# Reading a Nanobody Interface on a Helical WXG100 Target

## The surface to be covered

The surface at issue is a stretch of helices on a WXG100 family type VII secretion target from Lachnospiraceae, where charged side chains sit among greasy and aromatic ones. Proteins of this family are small and helical, and are typically exported by type VII secretion systems.

Target sequence: MGGELNINYTDLLEKSDIAENYCADLRKNMGCLYDAVNKLNGGWESPSKEEFVKVFREDFKKLEMMAENMIKISGCIRYAIDAYQKTERQVSNFIDEM

The binder is a nanobody, a single antibody domain that usually meets its target through three loops: CDR1, CDR2 and CDR3.

Starting design: EVQLVESGGGLVQAGGSLRLSCAASGRTFSIYNMGWFRQAPGKERTFVARIISYSGTTYYADSVKGRFTISRDNAKNTVYLQMNSLKPEDTAIYYCAAKLSFEPDEPFDYWGQGTQVTVSS

Backbone model:
């Protein structure tokens, strides 16, 4: 504990930022796609549309789960780094007070 | 994750107006679909309004259409509920909520503590 302070947590924070940005872009496109499919569903009747909408909703739910997992992973990484940094500050402050 | 804190509740006369605010903490406010719910004493929590991330599309319960307006300011990490033409039946604890799912029937994942709105006759 506390021995490998500099190993890649700066790099991990950078990677986490990049992943969050990709996730935000993905979700922006997902929202646009969801809205477009809802408009199509409301204005067009076809047997092929019913199957398309069914498959779309199933696949969209999978995509939502992937995006949510990416966000959770990024959050976990940030939480771990923050906790590690807080512990380092506490140890440093204790040593300084000796 | 996201933490939500409501404010702006209070006592107001029927016909009056009130603006609720919901301050969100966390890095990714802009990706969340946001909503307002309310719970009157002794009743179940009910949907009031929802605003979709990025598109800004809004949805309202029939009982508040034309009177309430949901909006969001991503720069301030804040969601608002402008309530006009208030009626005594609007009396409730109002909750801010957030979710990632775009599906209207999927439950909201994160909730605030609520703010009391009381509309007197």
């Amino acid at each position: 504990m506390g021995g490998e302070l500099n190993i890649n947590y700066t790099d991990l924070l950078e990677k986490s930022d990049i992943a969050e940005n990709y996730c935000a872009d993905l979700r922006k496109n997902m929202g646009c796609l969801y809205d477009a499919v809802n408009k199509l569903n409301g204005g067009w009747e076809s047997p092929s549309k019913e199957e398309f909408v069914k498959v779309f909703r199933e696949d969209f739910k999978k995509l939502e789960m992937m995006a949510e997992n990416m966000i959770k992973i990024s959050g976990c990484i940030r939480y771990a780094i923050d906790a590690y940094q807080k512990t380092e500050r506490q140890v440093s402050n204790f040593i300084d007070e000796m | 994750e996201v933490q939500l804190v409501e404010s702006g509740g209070g006592l107001v006369q029927a016909g009056g107006s009130l603006r609720l605010s919901c301050a969100a903490s966390g890095r990714t406010f802009s990706i969340y679909n946001m909503g307002w719910f309310r719970q009157a004493p002794g009743k179940e929590r009910t949907f009031v309004a929802r605003i979709i991330s990025y598109s800004g599309t809004t949805y309202y319960a029939d009982s508040v259409k034309g009177r309430f307006t949901i909006s969001r300011d991503n720069a301030k990490n804040t969601v608002y509920l402008q309530m006009n033409s208030l009626k005594p039946e609007d009396t409730a604890i109002y909750y801010c909520a957030a979710k990632l799912s775009f599906e209207p029937d999927e439950p909201f994942d994160y909730w605030g503590q609520g703010t009391q709105v009381t509309v007197s006759s």

Residues are numbered sequentially along each chain shown. On the target, D17, E20, E64 and E68 supply negative charge, R27, K28, R57, K61 and R78 supply positive charge, and A24, Y34, F60 and I71 offer less polar surface. Everything said here about structure or outcome is a model's prediction; none of it has been measured in a laboratory.

The model does not place the starting design on the target with confidence, so its contacts cannot be listed. Each variant below is built from the best design so far and compared with it.

## Position 102 in CDR3

The edit is F to L at position 102, in the binder's CDR3. Binding is predicted to worsen, and the starting design remains the best design so far. Neither version is placed reliably, so there are no contacts to compare. Leucine is greasy like phenylalanine but has no aromatic ring, and that loss may matter here.

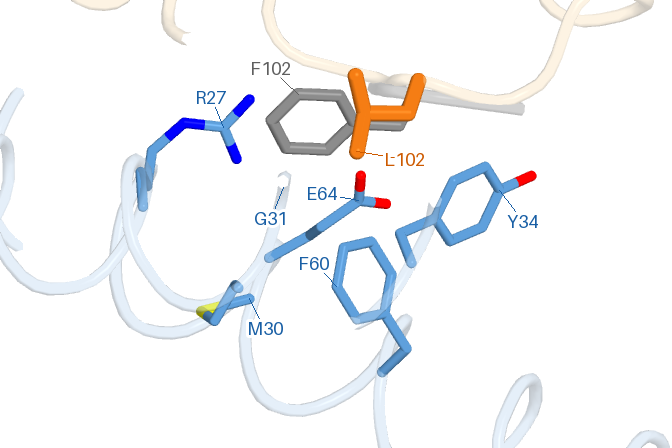
F to L at position 102, with the old side chain in gray, the new one in orange and the target's R27, M30, G31, Y34, F60 and E64 in blue. Throughout, dashed lines are the polar contacts of just the one model drawn; only those that persist from model to model count as bonds in the text.

The next variant joins S to F at position 55, in CDR2, with F to Y at position 102. According to the prediction, it binds the target worse than the best design so far, which stays unchanged. Tyrosine keeps the ring at 102 and adds a polar hydroxyl, while phenylalanine at 55 replaces a small polar side chain with a bulky greasy one. With no dependable pose and two edits made together, the cause remains open.

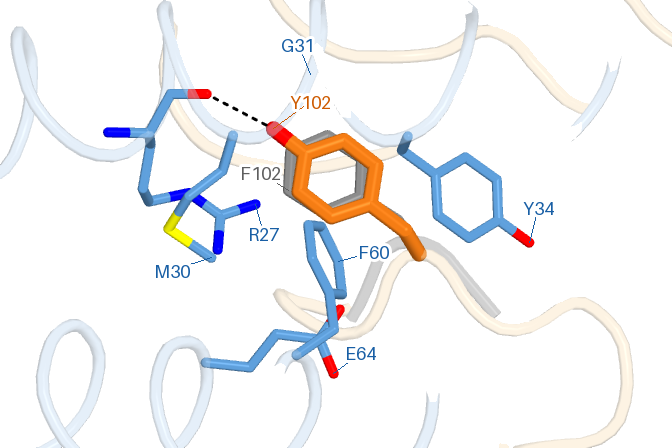
F to Y at position 102, shown with the target's R27, M30, G31, Y34, F60 and E64.

Another variant pairs S to R at position 101 with F to S at position 102. After these edits, the binder is predicted to bind more loosely, and neither is kept. Position 101 gains a long, positively charged side chain, and position 102 trades a large ring for a small polar group. Losing that greasy bulk is a possible reason, but the model gives no trustworthy contacts, and the two edits cannot be separated.

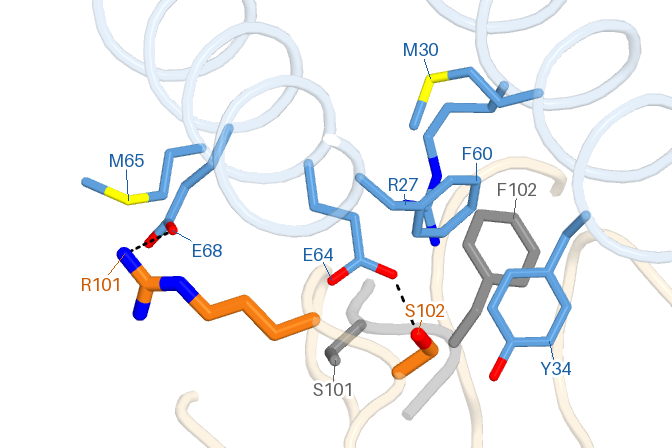
S to R at position 101 and F to S at position 102, shown with the target's R27, M30, Y34, F60, E64, M65 and E68.

## CDR1, CDR2 and the acidic stretch of CDR3

This variant carries N to D at position 33, in CDR1, and E to D at position 106, in CDR3. Binding is predicted to improve, and both edits are carried forward. The earlier contacts are unknown, but D106 now forms a salt bridge with the target's K61. D33 has no lasting contact with the target in this model. The opposite charges of D106 and K61 suit each other, although E106 was also acidic, so charge alone does not explain the gain. Nor can it be assigned to either edit.

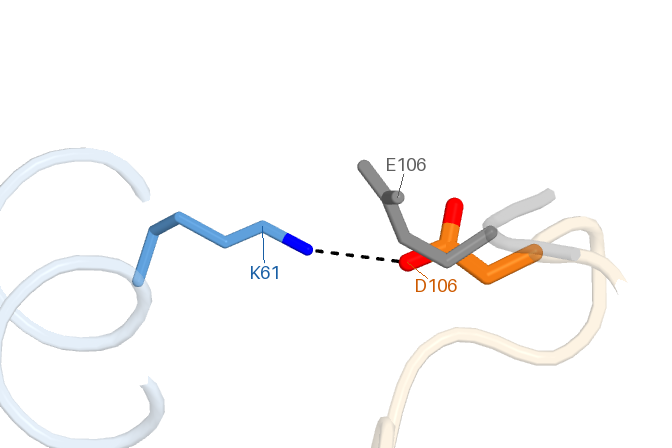
E to D at position 106, shown with the target's K61.

Two edits come next: I to V at position 31, in CDR1, and Y to L at position 54, in CDR2. According to the prediction, this variant binds the target far worse than the best design so far, and both edits are dropped. Before them, I31 packs against the target's A24, R27 and I71, and its backbone hydrogen-bonds to R27. Y54 packs against the target's G31 and D35 and hydrogen-bonds to D35. Afterward the pose is too uncertain to show what replaces these contacts. Valine is only slightly smaller than isoleucine, while leucine lacks tyrosine's ring and hydroxyl, but the pair leaves the cause unresolved.

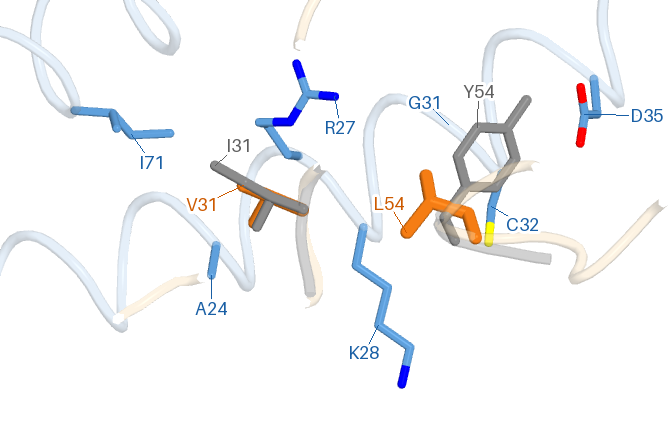
I to V at position 31 and Y to L at position 54, shown with the target's A24, R27, K28, G31, C32, D35 and I71.

## CDR1 and CDR3 along the target's R27, E64 and E68

At position 100, in CDR3, L becomes W. After this edit, the binder is predicted to bind tighter, and W100 joins the best design so far. L100 packs against the target's R27 and E68, and its backbone hydrogen-bonds to R27. W100 keeps all of this, extends its packing to the target's E64 and A67, and adds a side-chain hydrogen bond to the backbone of E64. Nearby, the binder's Y32 gains a hydrogen bond to E68, S53 one to R27, and D33 a salt bridge with R27, while I31 no longer packs against R27. The larger aromatic side chain probably helps by covering more of the target.

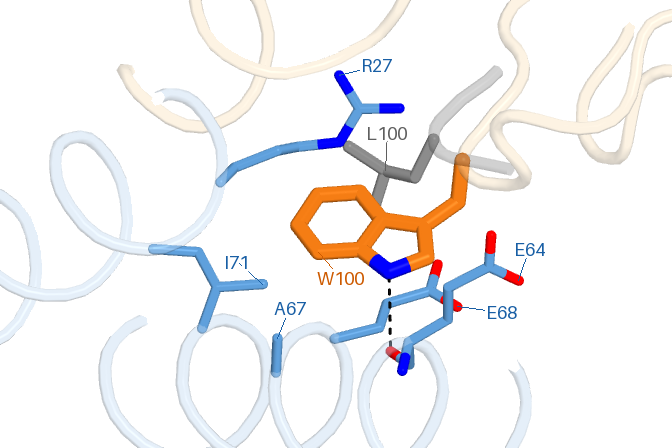
L to W at position 100, shown with the target's R27, E64, A67, E68 and I71.

Three edits arrive together: R to G at position 27 and Y to F at position 32, both in CDR1, and Y to F at position 54, in CDR2. Binding is predicted to worsen by a large margin, and the best design so far stands. The binder's R27 had formed salt bridges with the target's D17 and E20, despite lying near the like-charged R78. Y32 had packed against and hydrogen-bonded to E68, and Y54 had packed against K28, G31 and D35 and hydrogen-bonded to D35. The new pose is unclear. Glycine has no charge to offer those acids, which is a plausible reason, but the tyrosine edits also remove hydroxyls, so the blame cannot be divided.

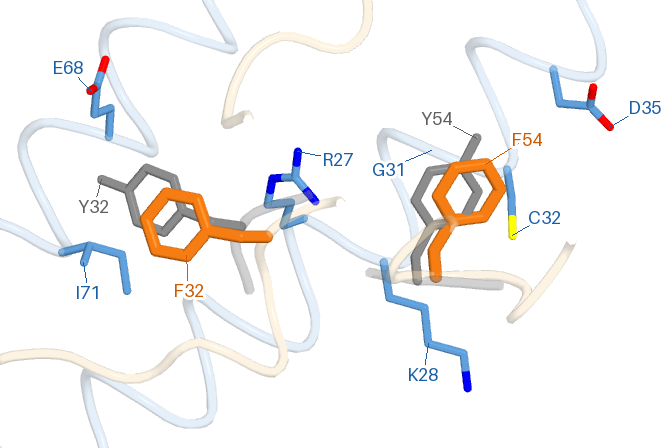
Y to F at positions 32 and 54, shown with the target's R27, K28, G31, C32, D35, E68 and I71.

Now T becomes S at position 28, in CDR1, and F becomes W at position 102. According to the prediction, the variant binds the target far worse than the best design so far, and neither edit is kept. T28 had packed against the target's I71. F102 had packed against R27, M30, G31, Y34, F60 and E64, with its backbone hydrogen-bonded to E64. The model no longer gives a firm pose. Tryptophan is larger than phenylalanine and may not fit the same space, but the edit at 28 prevents a clean test.

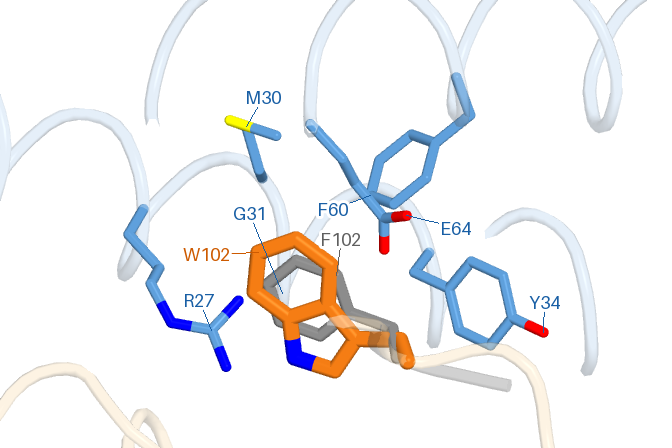
F to W at position 102, shown with the target's R27, M30, G31, Y34, F60 and E64.

## CDR3 beside the target's Y34, R57 and K61

The single edit here is E to Y at position 103, in CDR3. After it, the binder is predicted to bind tighter, and Y103 is carried forward. E103 had packed against and hydrogen-bonded to the target's Y34. Y103 gives up the hydrogen bond but packs against Y34, R57, F60 and K61. Elsewhere in the loop, S101 gains a hydrogen bond to E64, the backbone of F102 gains one to Y34, and D105 forms a salt bridge with R57. The broad aromatic side chain likely makes better use of this mixed surface.

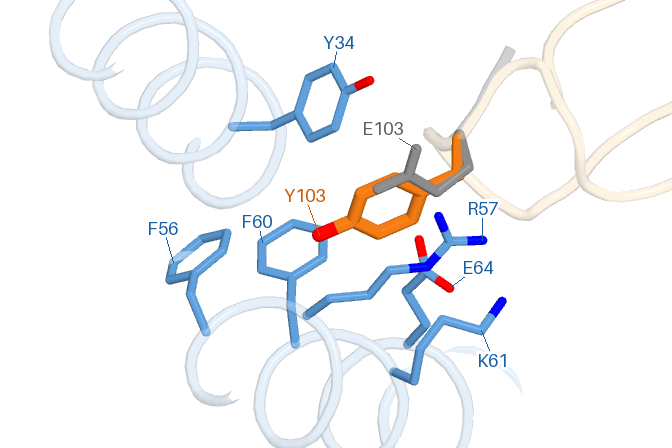
E to Y at position 103, shown with the target's Y34, F56, R57, F60, K61 and E64.

The following variant combines I to L at position 31, F to T at position 102 and Y to K at position 110, in CDR3. Binding is predicted to worsen, so the best design so far is unchanged. L31 keeps the contacts of I31: packing against the target's A24 and I71, and a backbone hydrogen bond to R27. T102 gains hydrogen bonds to R27 and E64 but packs only against Y34 and F60, and its backbone loses the bond to Y34. K110 loses Y110's hydrogen bond to E68, and Y32 also loses its contacts there. The smaller side chain at 102 may cost useful packing, though the edit at 110 could also contribute.

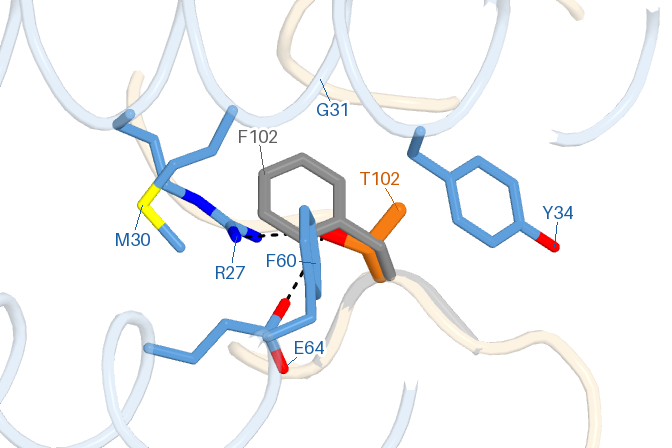
F to T at position 102, shown with the target's R27, M30, G31, Y34, F60 and E64.

Next come I to Y at position 31, S to Y at position 101 and Y to I at position 103. According to the prediction, this variant binds the target far worse than the best design so far, and all three edits are set aside. I31's contacts with A24, I71 and R27, S101's hydrogen bonds to K61 and E64, and Y103's packing against Y34, R57, F60 and K61 can no longer be traced in a reliable pose. Isoleucine removes the aromatic ring at 103, a possible factor, but two new tyrosines arrive at the same time.

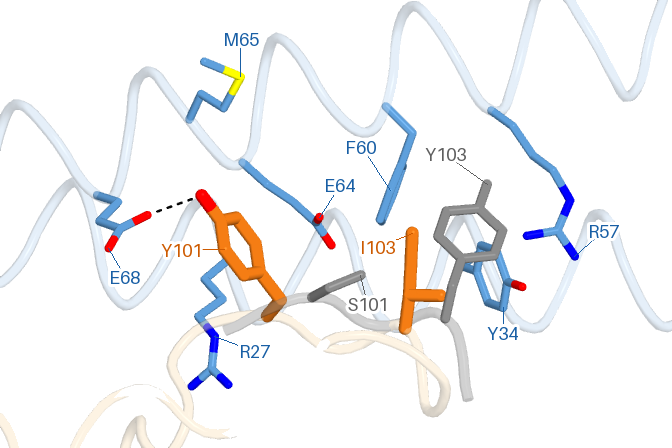
S to Y at position 101 and Y to I at position 103, shown with the target's R27, Y34, R57, F60, E64, M65 and E68.

Position 103 changes alone in this variant, from Y to K. After the edit, the binder is predicted to bind much more loosely, and Y103 stays. K103 makes only slight contact with the target's Y34 and E64, in place of the wide packing of Y103. S101 also loses its hydrogen bonds to K61 and E64, and the backbone of F102 loses its bond to Y34. Lysine brings positive charge to a region that already holds the target's R57 and K61, which probably makes it a poor substitute.

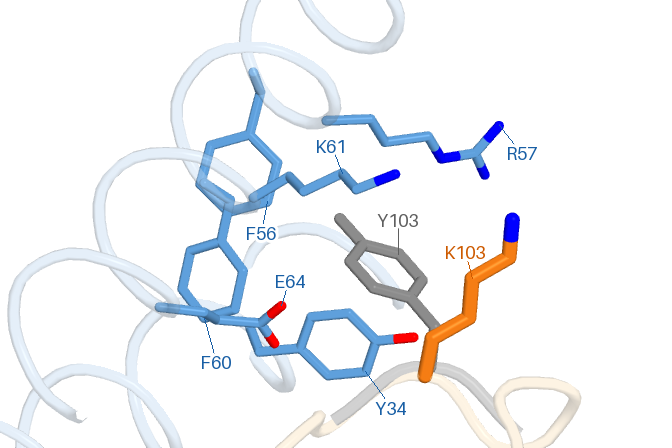
Y to K at position 103, shown with the target's Y34, F56, R57, F60, K61 and E64.

Lysine is also the new residue in the next edit, S to K at position 101. Binding is predicted to hold at about the same level, and the best design so far keeps S101. K101 packs against the target's E64, but the hydrogen bonds of S101 to K61 and E64 disappear. Y32 also loses its contacts with E68, and Y103 its packing against K61. These losses would suggest a weaker binder, so the contacts do not explain the unchanged result.

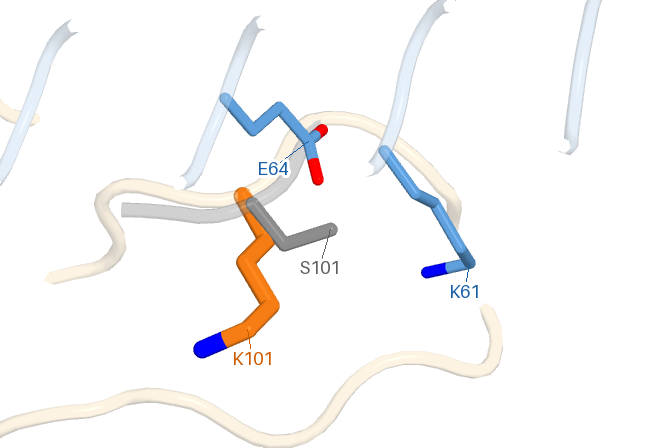
S to K at position 101, shown with the target's K61 and E64.

## Across the three loops

T becomes I at position 28, and F becomes L at position 102. According to the prediction, this variant binds the target far worse than the best design so far, and neither edit is kept. I28 still packs against the target's E20 and I71, as T28 did. L102 packs against R27, M30 and G31 but loses Y34, F60 and E64, and its backbone keeps its hydrogen bond to E64 but not to Y34. D105's salt bridge with R57 and Y32's contacts with E68 also vanish, despite some new contacts from W100 and Y103. The smaller, non-aromatic leucine is a likely contributor, but the variant does not isolate it.

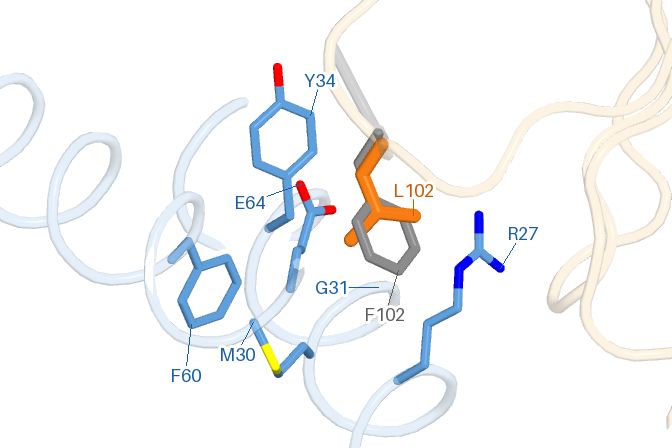
F to L at position 102, shown with the target's R27, M30, G31, Y34, F60 and E64.

In CDR2, Y becomes S at position 54. After this edit, the binder is predicted to bind about as before, and the best design so far retains Y54. The tyrosine packs against the target's K28, G31 and D35 and hydrogen-bonds to D35, whereas S54 has no lasting contact. Serine is much smaller, which fits the lost packing. The even result suggests that these contacts add little to the predicted binding.

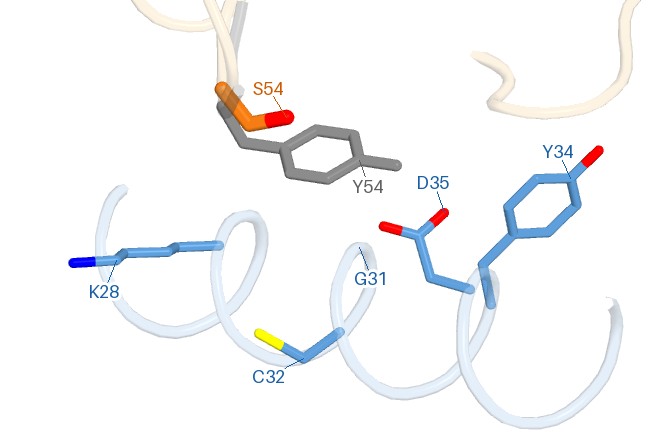
Y to S at position 54, shown with the target's K28, G31, C32, Y34 and D35.

This variant combines I to V at position 31, W to Y at position 100 and S to G at position 101. Binding is predicted to improve, and all three edits are carried forward. V31 keeps the contacts of I31 and also packs against the target's R27. Y100 loses the tryptophan's side-chain hydrogen bond to the backbone of E64, but keeps its own backbone bond to R27 and its packing against R27, E64, A67 and E68, while adding I71. G101 makes only slight contact with R27 and E64, without the hydrogen bonds of S101. The binder's R27 also packs against E20, while Y54 loses K28. The added contact with I71 may help, but the gain belongs to the three edits together.

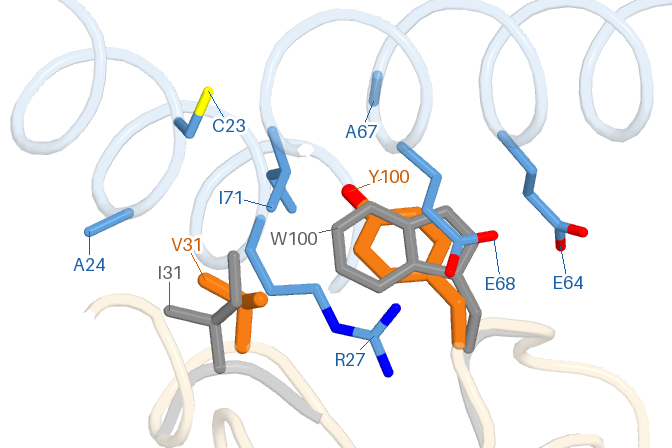
I to V at position 31 and W to Y at position 100, shown with the target's C23, A24, R27, E64, A67, E68 and I71.

This is the overall best design, predicted to bind far better than the starting design, with moderate confidence in its modelled interface.

Final design: EVQLVESGGGLVQAGGSLRLSCAASGRTFSVYDMGWFRQAPGKERTFVARIISYSGTTYYADSVKGRFTISRDNAKNTVYLQMNSLKPEDTAIYYCAAKYGFYPDDPFDYWGQGTQVTVSS

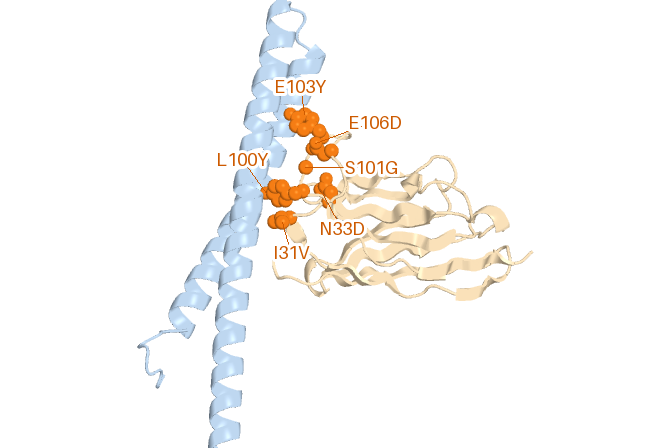
The whole final complex, with the target in pale blue, the binder in pale orange and the side chains that differ from the starting design as orange spheres.

## What this target wants from a binder

The predictions favor a CDR3 that lays aromatic side chains across the target's helices. At position 102, phenylalanine outlasts every replacement tried. Only leucine was tested there alone, so the case against tyrosine, tryptophan, serine and threonine is less certain. At 103, tyrosine is favored over glutamate and, strongly, over lysine. At 100, tryptophan improves on leucine, and tyrosine succeeds in a combined variant.

Charge should be matched to its surroundings. In the final model, the binder's D33, D105 and D106 pair with the target's R27, R57 and K61, while the binder's R27 pairs with D17 and E20. These pairings are sensible to keep, although no variant isolates their value. Extra positive charge at 103 is best avoided.

Other positions call for restraint. Position 31 suits a modest greasy side chain, but valine appears in both a failed and a successful combination. Position 101 tolerates lysine, and glycine is acceptable in the final combination. Y54 makes contacts that serine can lose at little predicted cost. Y32 and Y110 both reach E68, but their separate contributions remain untested. The predictions therefore favor protecting the aromatic core of CDR3 first, then keeping opposite charges paired around it.